Engineer: The target is a HicB family antitoxin from a type II toxin-antitoxin system in Chloroflexota.

Target sequence: MEQTFEATIEKRDKWYIGWVDAVPGAFSQGKTIKEVEENLKEAVQLILESQRELRDKGTGGEIVKRKIQVQV

Starting nanobody, numbered sequentially along the chain: QVQLQESGGGLVQPGGSLRLSCAASGFTLDDAIMSWVRQAPGEGREWVSDILAFQTFWFYADSVKGRFTIARDNVKNTLYLLMDSLKSDDTAVYYCARHKKGVIVRMGSGFAHWGQGTQVTVSS

Folding the sequences together gives this model.
């Protein structure tokens, strides 16, 4: 399934750094915006795949969903 | 072929210093994103530090910030980790690792190549 994410890309000197706020831990570096976007796709996939593996290993207990309020 | 070979580990007392080296062959460190990752006995691998391509940026885990320094010598094609103010909690096997090109994910699947590791033991 294809999903859309908002990427933040910053130019630093002649280089670009990219990340996705919605997917902590996914970063990339590249010489062009296109290269950063392509590398970010792979970074996001790796993070999301790891997260799915953790959820799959943790299934079997009772699930309770609660909303919490956090000072930020 | 790509090879990463760490050295410089050893036994040191708390408060001591060590310099780890990672000799790289089969690729040029200058355009690589490199990391140090450590593993204490019975624990998972813990990311320690990154240095981005062309020495643009470097990052540290909070547990080592201010004590460790990552550095790169492009002439010798060697990555370094300078460790000061060592604590017993720093005891681990230290690995040098190369990220997949342009991909900065600090998990095992984000790394393309790993060294064999060098043991650091901090004990009085």

Analyst: All structures and binding effects here are computed predictions, untested by experiment.

Engineer: Does I104M, in the binder's CDR3, make it stick better to the target?

Analyst: No, it makes predicted binding worse. Both residues form a backbone-to-backbone hydrogen bond with target F27 and rest against it, but methionine loses isoleucine's contact with target S28. The branched side chain may fit this strand better. The starting design remains the template, meaning the best design so far, on which each mutant is built.

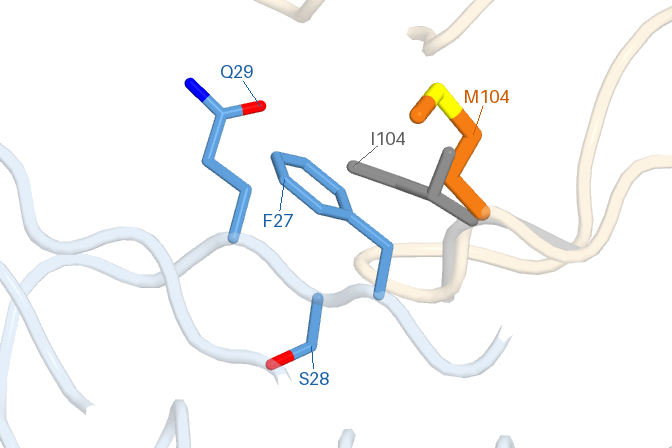
Binder I104M, with the old side chain in gray, the new one in orange, and target F27, S28 and Q29 in blue. Dashes in these pictures mark polar contacts in a single prediction; the text counts only contacts that most of the models share.

Engineer: Will the target be bound less tightly after F54W and W58T together in CDR2?

Analyst: No, more tightly in the predictions, and both replacements enter the template. F54 lies against target W15, while the larger W54 also reaches target Q29, G30 and K31. Binder L52 and F57 gain contact with W15, and binder T56 loses its packing there and its hydrogen bond to Q29. Position 58 has no consistent target contact before or after. The broader ring at 54 is the likelier cause, though this mutant cannot separate the two.

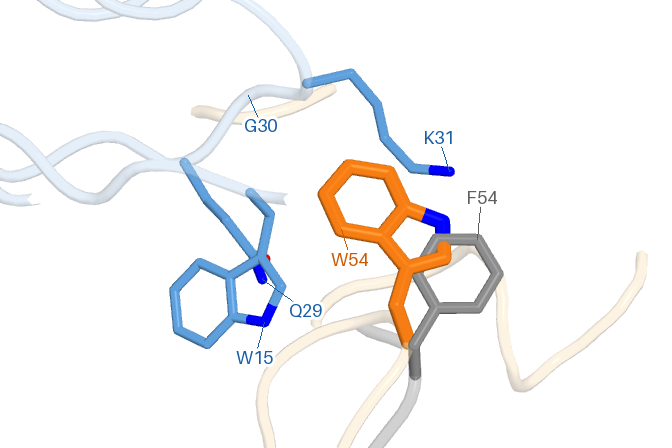
Binder F54W beside target W15, Q29, G30 and K31.

Engineer: Tell me whether A53I in CDR2 with S109I in CDR3 raises, lowers or preserves binding.

Analyst: The pair lowers predicted binding sharply. I53 keeps the backbone hydrogen bond to target Q29 and adds packing against target W15. Position 109 only grazes target L46, and as isoleucine also S50. Contacts appear elsewhere, including binder F59 against target F27, but binder W54 leaves target Q29 and G30, and binder L52 leaves W15. Bulk at 53 may displace its neighbors, although either replacement could be responsible.

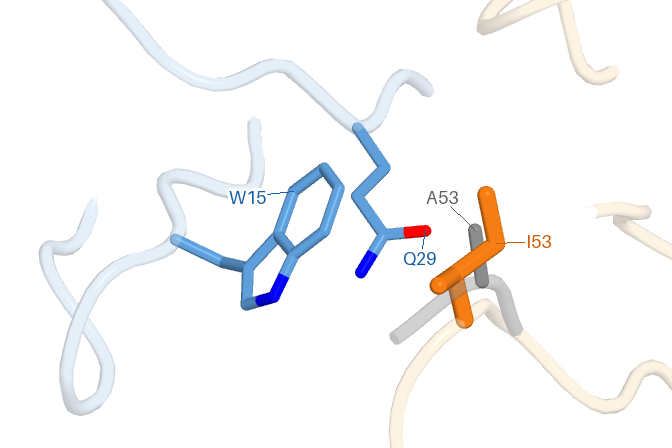
Binder A53I with target W15 and Q29.

Engineer: Does W54L make the binder stick better?

Analyst: No, modeled binding is far worse. Leucine contacts target D13 and W15 but gives up tryptophan's reach across Q29, G30 and K31. Binder A53 gains contact with W15 while binder L52 and F57 lose it, and binder V105 leaves target L46. Being hydrophobic appears insufficient here without the broad, flat ring.

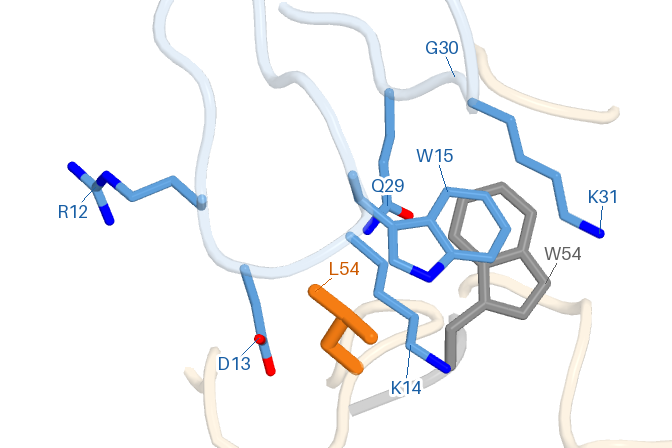
Binder W54L among target R12 to W15 and Q29 to K31.

Engineer: Will the target be held less tightly after M107I in CDR3?

Analyst: No, it is predicted to be held more tightly, so I107 joins the template. Methionine packs against I47 and S50 on the target's helix, whereas isoleucine only brushes those residues and L46. Binder V105 also loses its packing against L46. The contacts do not explain the gain, though a less flexible side chain might cost less to hold in place.

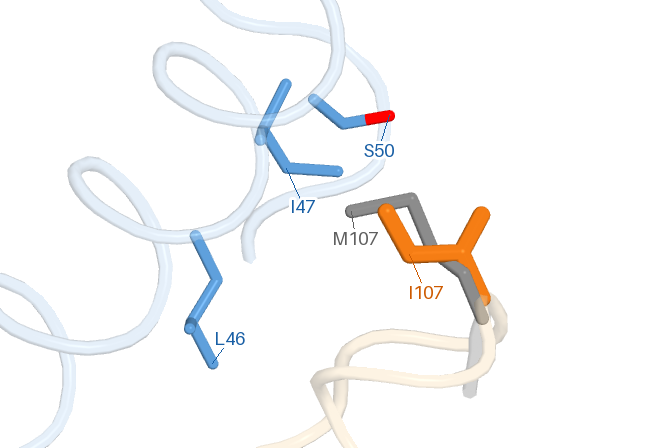
Binder M107I near target L46, I47 and S50.

Engineer: Does A53H raise, lower or preserve binding?

Analyst: It lowers computed binding greatly. Histidine lies against target W15, but the backbone hydrogen bond that alanine makes to target Q29 disappears. The ring may be too large to let this part of CDR2 sit as it does in the template.

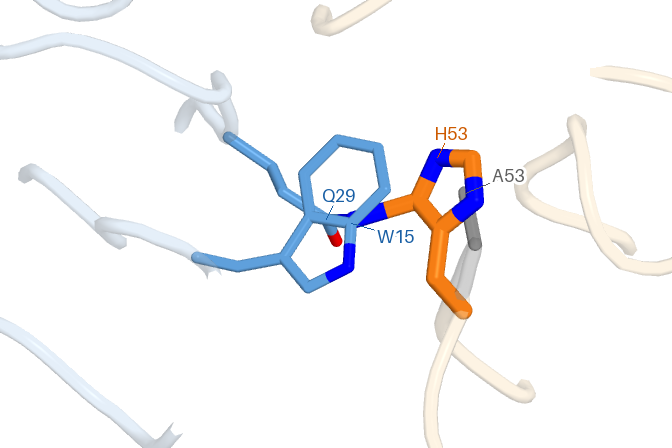
Binder A53H beside target W15 and Q29.

Engineer: Do I104V and G110K, both in CDR3, help the binder stick?

Analyst: No, predicted binding is much worse. In the template, I104 pairs its backbone with target F27 and packs against F27 and S28, while G110 skims target L46. The mutant cannot be placed reliably on the target, so its contacts are unknown, and neither replacement can be singled out.

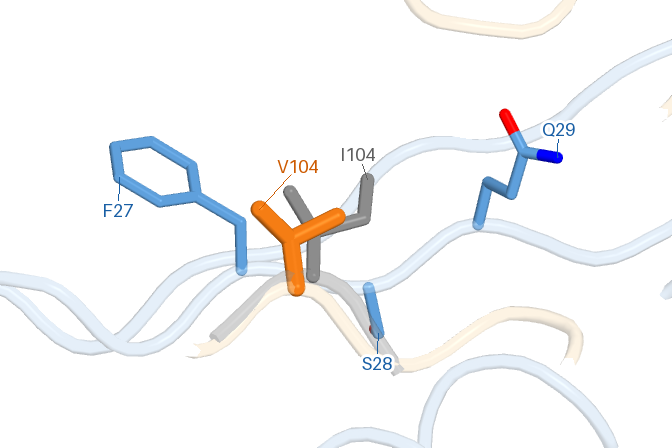
Binder I104V with target F27, S28 and Q29.

Engineer: Will binding be looser after A53G with W54E?

Analyst: Yes, it is expected to be far looser. Glycine loses the backbone hydrogen bond to target Q29. Glutamate forms a salt bridge with target K14 and still meets W15, but no longer covers Q29, G30 or K31. The new charge pair apparently cannot offset the lost packing, a more flexible loop, or both.

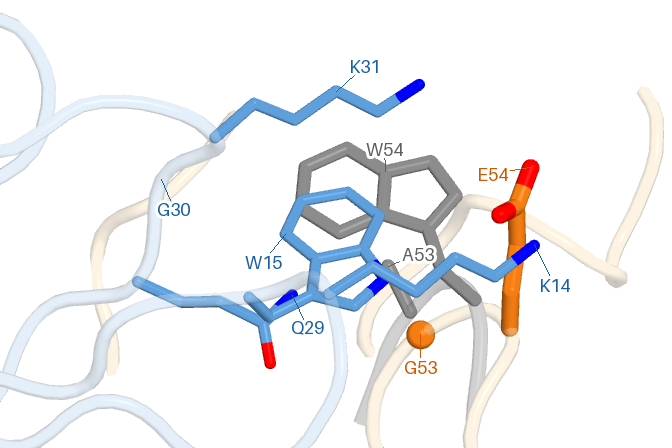
Binder W54E and A53G with target K14, W15 and Q29 to K31.

Engineer: Indicate whether Q55D in CDR2 raises, lowers or preserves binding.

Analyst: It raises predicted binding, and D55 is carried into the template. Glutamine hydrogen-bonds to target D13 and packs against target W15. The shorter aspartate keeps that packing and hydrogen-bonds to W15 instead. Its carboxylate is a good acceptor, and may help secure the tryptophan around which much of CDR2 gathers.

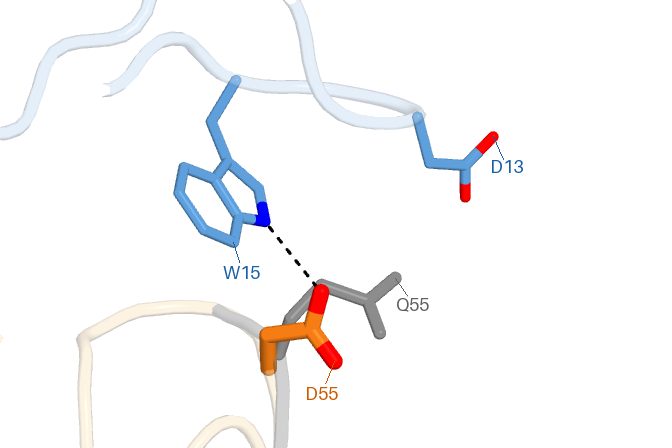
Binder Q55D beside target D13 and W15.

Engineer: Does A53N give the binder a better grip?

Analyst: No, it worsens modeled binding. Asparagine retains the backbone hydrogen bond to target Q29 and adds another to the same residue, while binder I33 also comes to rest against Q29. These gains do not explain the loss. Perhaps accommodating a larger, polar side chain costs more than the bond returns.

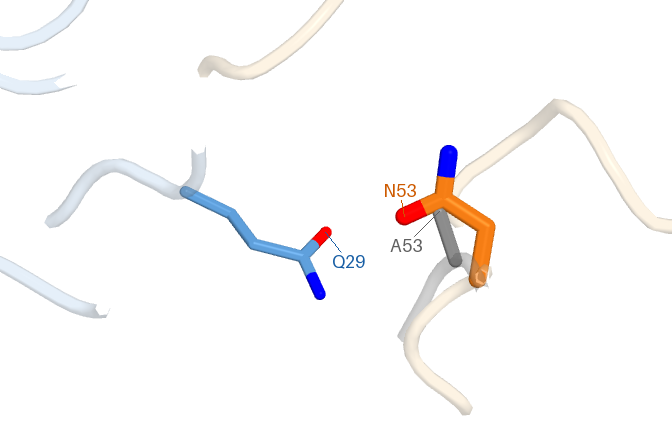
Binder A53N next to target Q29.

Engineer: Will the target be bound less tightly after S109F?

Analyst: Yes, much less tightly, by prediction. Serine and phenylalanine both make only glancing contact with target L46, and binder K100 gains a salt bridge with target E42, so the contacts offer no clear cause. A large hydrophobic group may disturb CDR3 here, which would also fit the earlier mutant containing S109I.

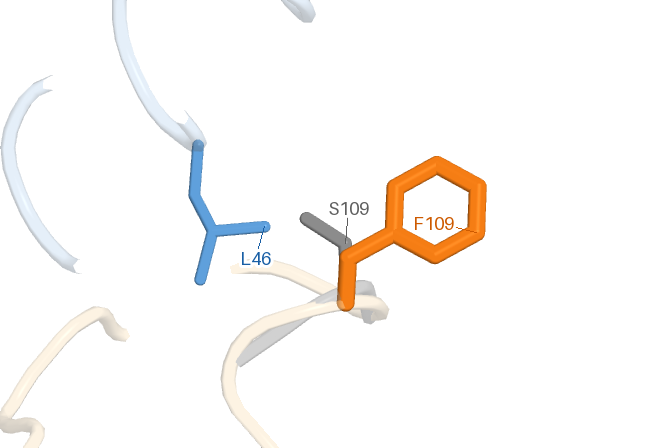
Binder S109F near target L46.

Engineer: Does W54S raise binding, lower it or leave it unchanged?

Analyst: It lowers predicted binding. In the current template, W54 makes a backbone hydrogen bond to target K14 and spans W15, Q29, G30 and K31. Serine keeps only the W15 contact. Binder A53 gains contact with W15, but binder L52 and D55 lose their hold on it, suggesting that the large ring also organizes its neighbors.

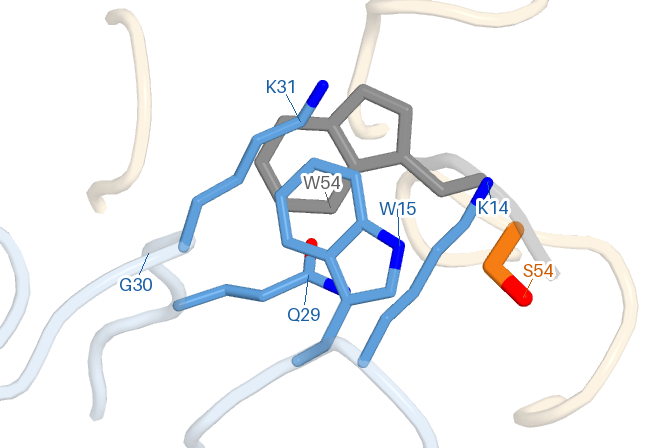
Binder W54S with target K14, W15 and Q29 to K31.

Engineer: Does I33G in CDR1, combined with W54V, make the binder stick better?

Analyst: No, computed binding is far worse. Position 33 stays at the fringe of target Q29. Valine meets target R12 and W15, losing the bond to K14 and the packing along Q29 to K31. Binder D31 and A53 move against W15 and binder F57 against target I17, while binder L52 loses its packing and D55 its hydrogen bond. The loops seem to settle differently, and either replacement could contribute.

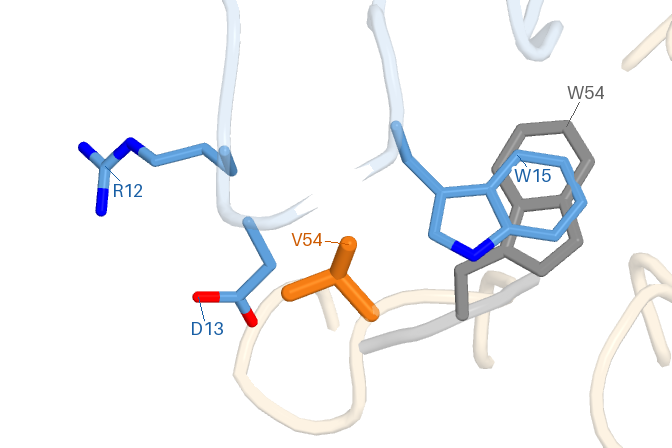
Binder W54V with target R12, D13 and W15, the old binder overlaid on the new pose.

Engineer: Will the target be bound less tightly after F57E in CDR2 with G102L in CDR3?

Analyst: Yes, far less tightly in the predictions. F57 lies against target R12 and W15, and glutamate trades that packing for a salt bridge with R12. L102 keeps glycine's backbone pairing with target Q29 and also presses against that residue. Binder K101 gains a salt bridge with target E42, and binder V103 meets target N39. The lost ring, the added bulk beside the strand, or both may outweigh these gains.

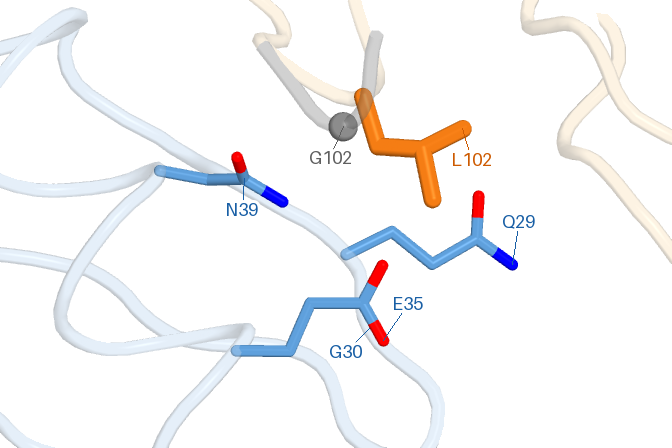
Binder G102L with target Q29, G30, E35 and N39.

Engineer: Does I33L raise, lower or preserve binding?

Analyst: It lowers modeled binding. Leucine, like isoleucine, hardly reaches target Q29. Binder L52 loses its contact with Q29, although binder K100 gains a salt bridge with target E42. The mutant containing I33G loses that same L52 contact, so isoleucine may act indirectly by supporting CDR2.

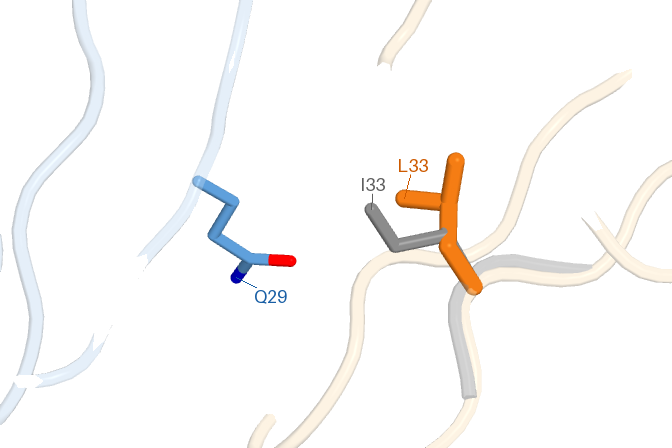
Binder I33L near target Q29.

Engineer: Does F57I make the binder stick better?

Analyst: No, predicted binding stays roughly where it is, and the template keeps F57. Isoleucine gives up the contact with target R12 but still rests against target W15. Hydrophobic contact with W15 may be what matters at this position, and an aromatic ring does not seem necessary to supply it.

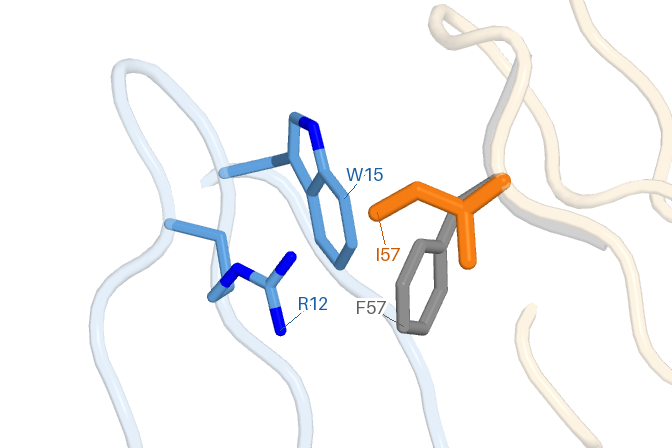
Binder F57I beside target R12 and W15.

Engineer: Will binding be looser after K101A in CDR3?

Analyst: No, it is expected to be about equally tight, and K101 stays in the template. Lysine and alanine both only graze target N39. Removing the long side chain and its positive charge makes little difference, which suggests that neither contributes much to this interface.

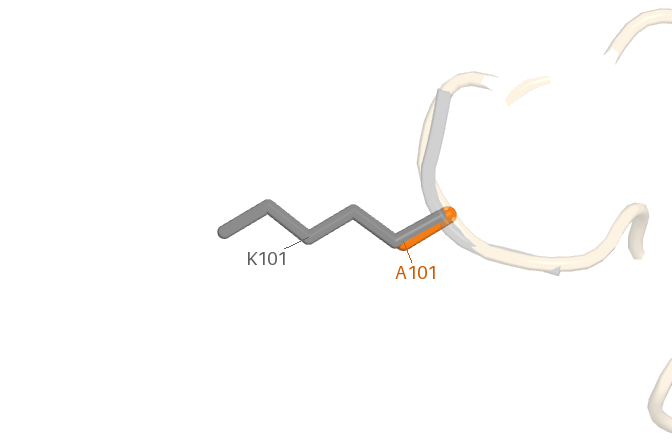
Binder K101A, with no target residue close enough to be drawn.

Engineer: Indicate whether G102M raises, lowers or preserves binding.

Analyst: It lowers computed binding sharply. Methionine keeps the backbone pairing with target Q29 and adds packing there. As in the mutant containing G102L, binder K101 forms a salt bridge with target E42 and binder V103 meets target N39, and here binder F59 also reaches target I17. These added contacts do not account for the drop. Glycine may allow a close approach or a backbone shape that larger residues strain.

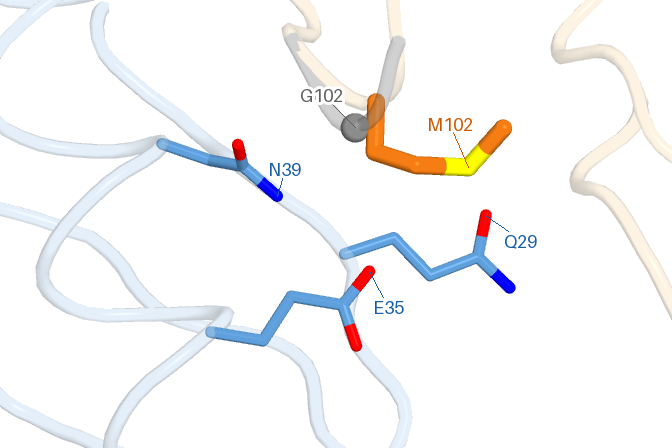
Binder G102M with target Q29, E35 and N39.

Engineer: Does W54E on its own improve the binder's grip?

Analyst: No, it makes predicted binding worse. Glutamate hydrogen-bonds to target W15 and lies against it, but loses the backbone bond to K14 and the coverage of Q29, G30 and K31. Binder A53 and T56 take over from L52 and D55 against W15, and T56 bonds to Q29. As with leucine and serine, the smaller side chain seems unable to bridge the two target strands as tryptophan does.

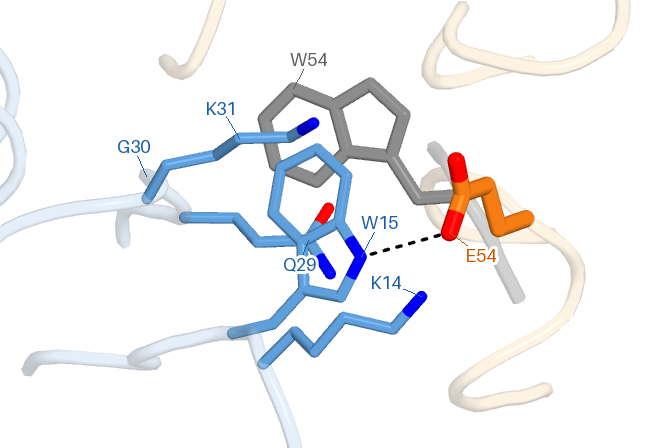
Binder W54E with target K14, W15 and Q29 to K31.

Engineer: Which design ranks best overall?

Analyst: The template carrying F54W, Q55D, W58T and M107I. It is predicted to bind far better than the starting design, and its interface is modeled with confidence.

Final sequence: QVQLQESGGGLVQPGGSLRLSCAASGFTLDDAIMSWVRQAPGEGREWVSDILAWDTFTFYADSVKGRFTIARDNVKNTLYLLMDSLKSDDTAVYYCARHKKGVIVRIGSGFAHWGQGTQVTVSS

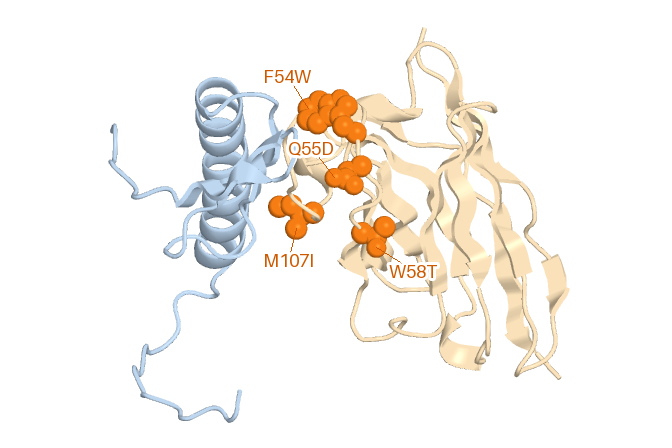
The whole final complex, with the target in pale blue, the binder in pale orange and the side chains that differ from the start as orange spheres.

Engineer: What does this target want from a binder?

Analyst: The predictions favor a CDR2 gathered around target W15 and Q29. On the binder, that means a broad tryptophan at 54, leucine at 52, a small alanine at 53, a hydrogen-bonding aspartate at 55, and a hydrophobic residue at 57, where phenylalanine and isoleucine do about equally well. Isoleucine at 33 in CDR1 may support this arrangement.

In CDR3, they favor binder G102 and I104 pairing their backbones with target Q29 and F27. The compact hydrophobic side chains of binder V103 and V105 lie against the target's helix at E42, A43 and I47, and isoleucine is preferred to methionine at binder position 107.

They disfavor shrinking binder W54, adding bulk at 53, 102 or 109, and swapping I104 for methionine or I33 for leucine. An extra salt bridge or hydrogen bond is a poor guide by itself, since several mutants gain one and are still predicted to bind worse.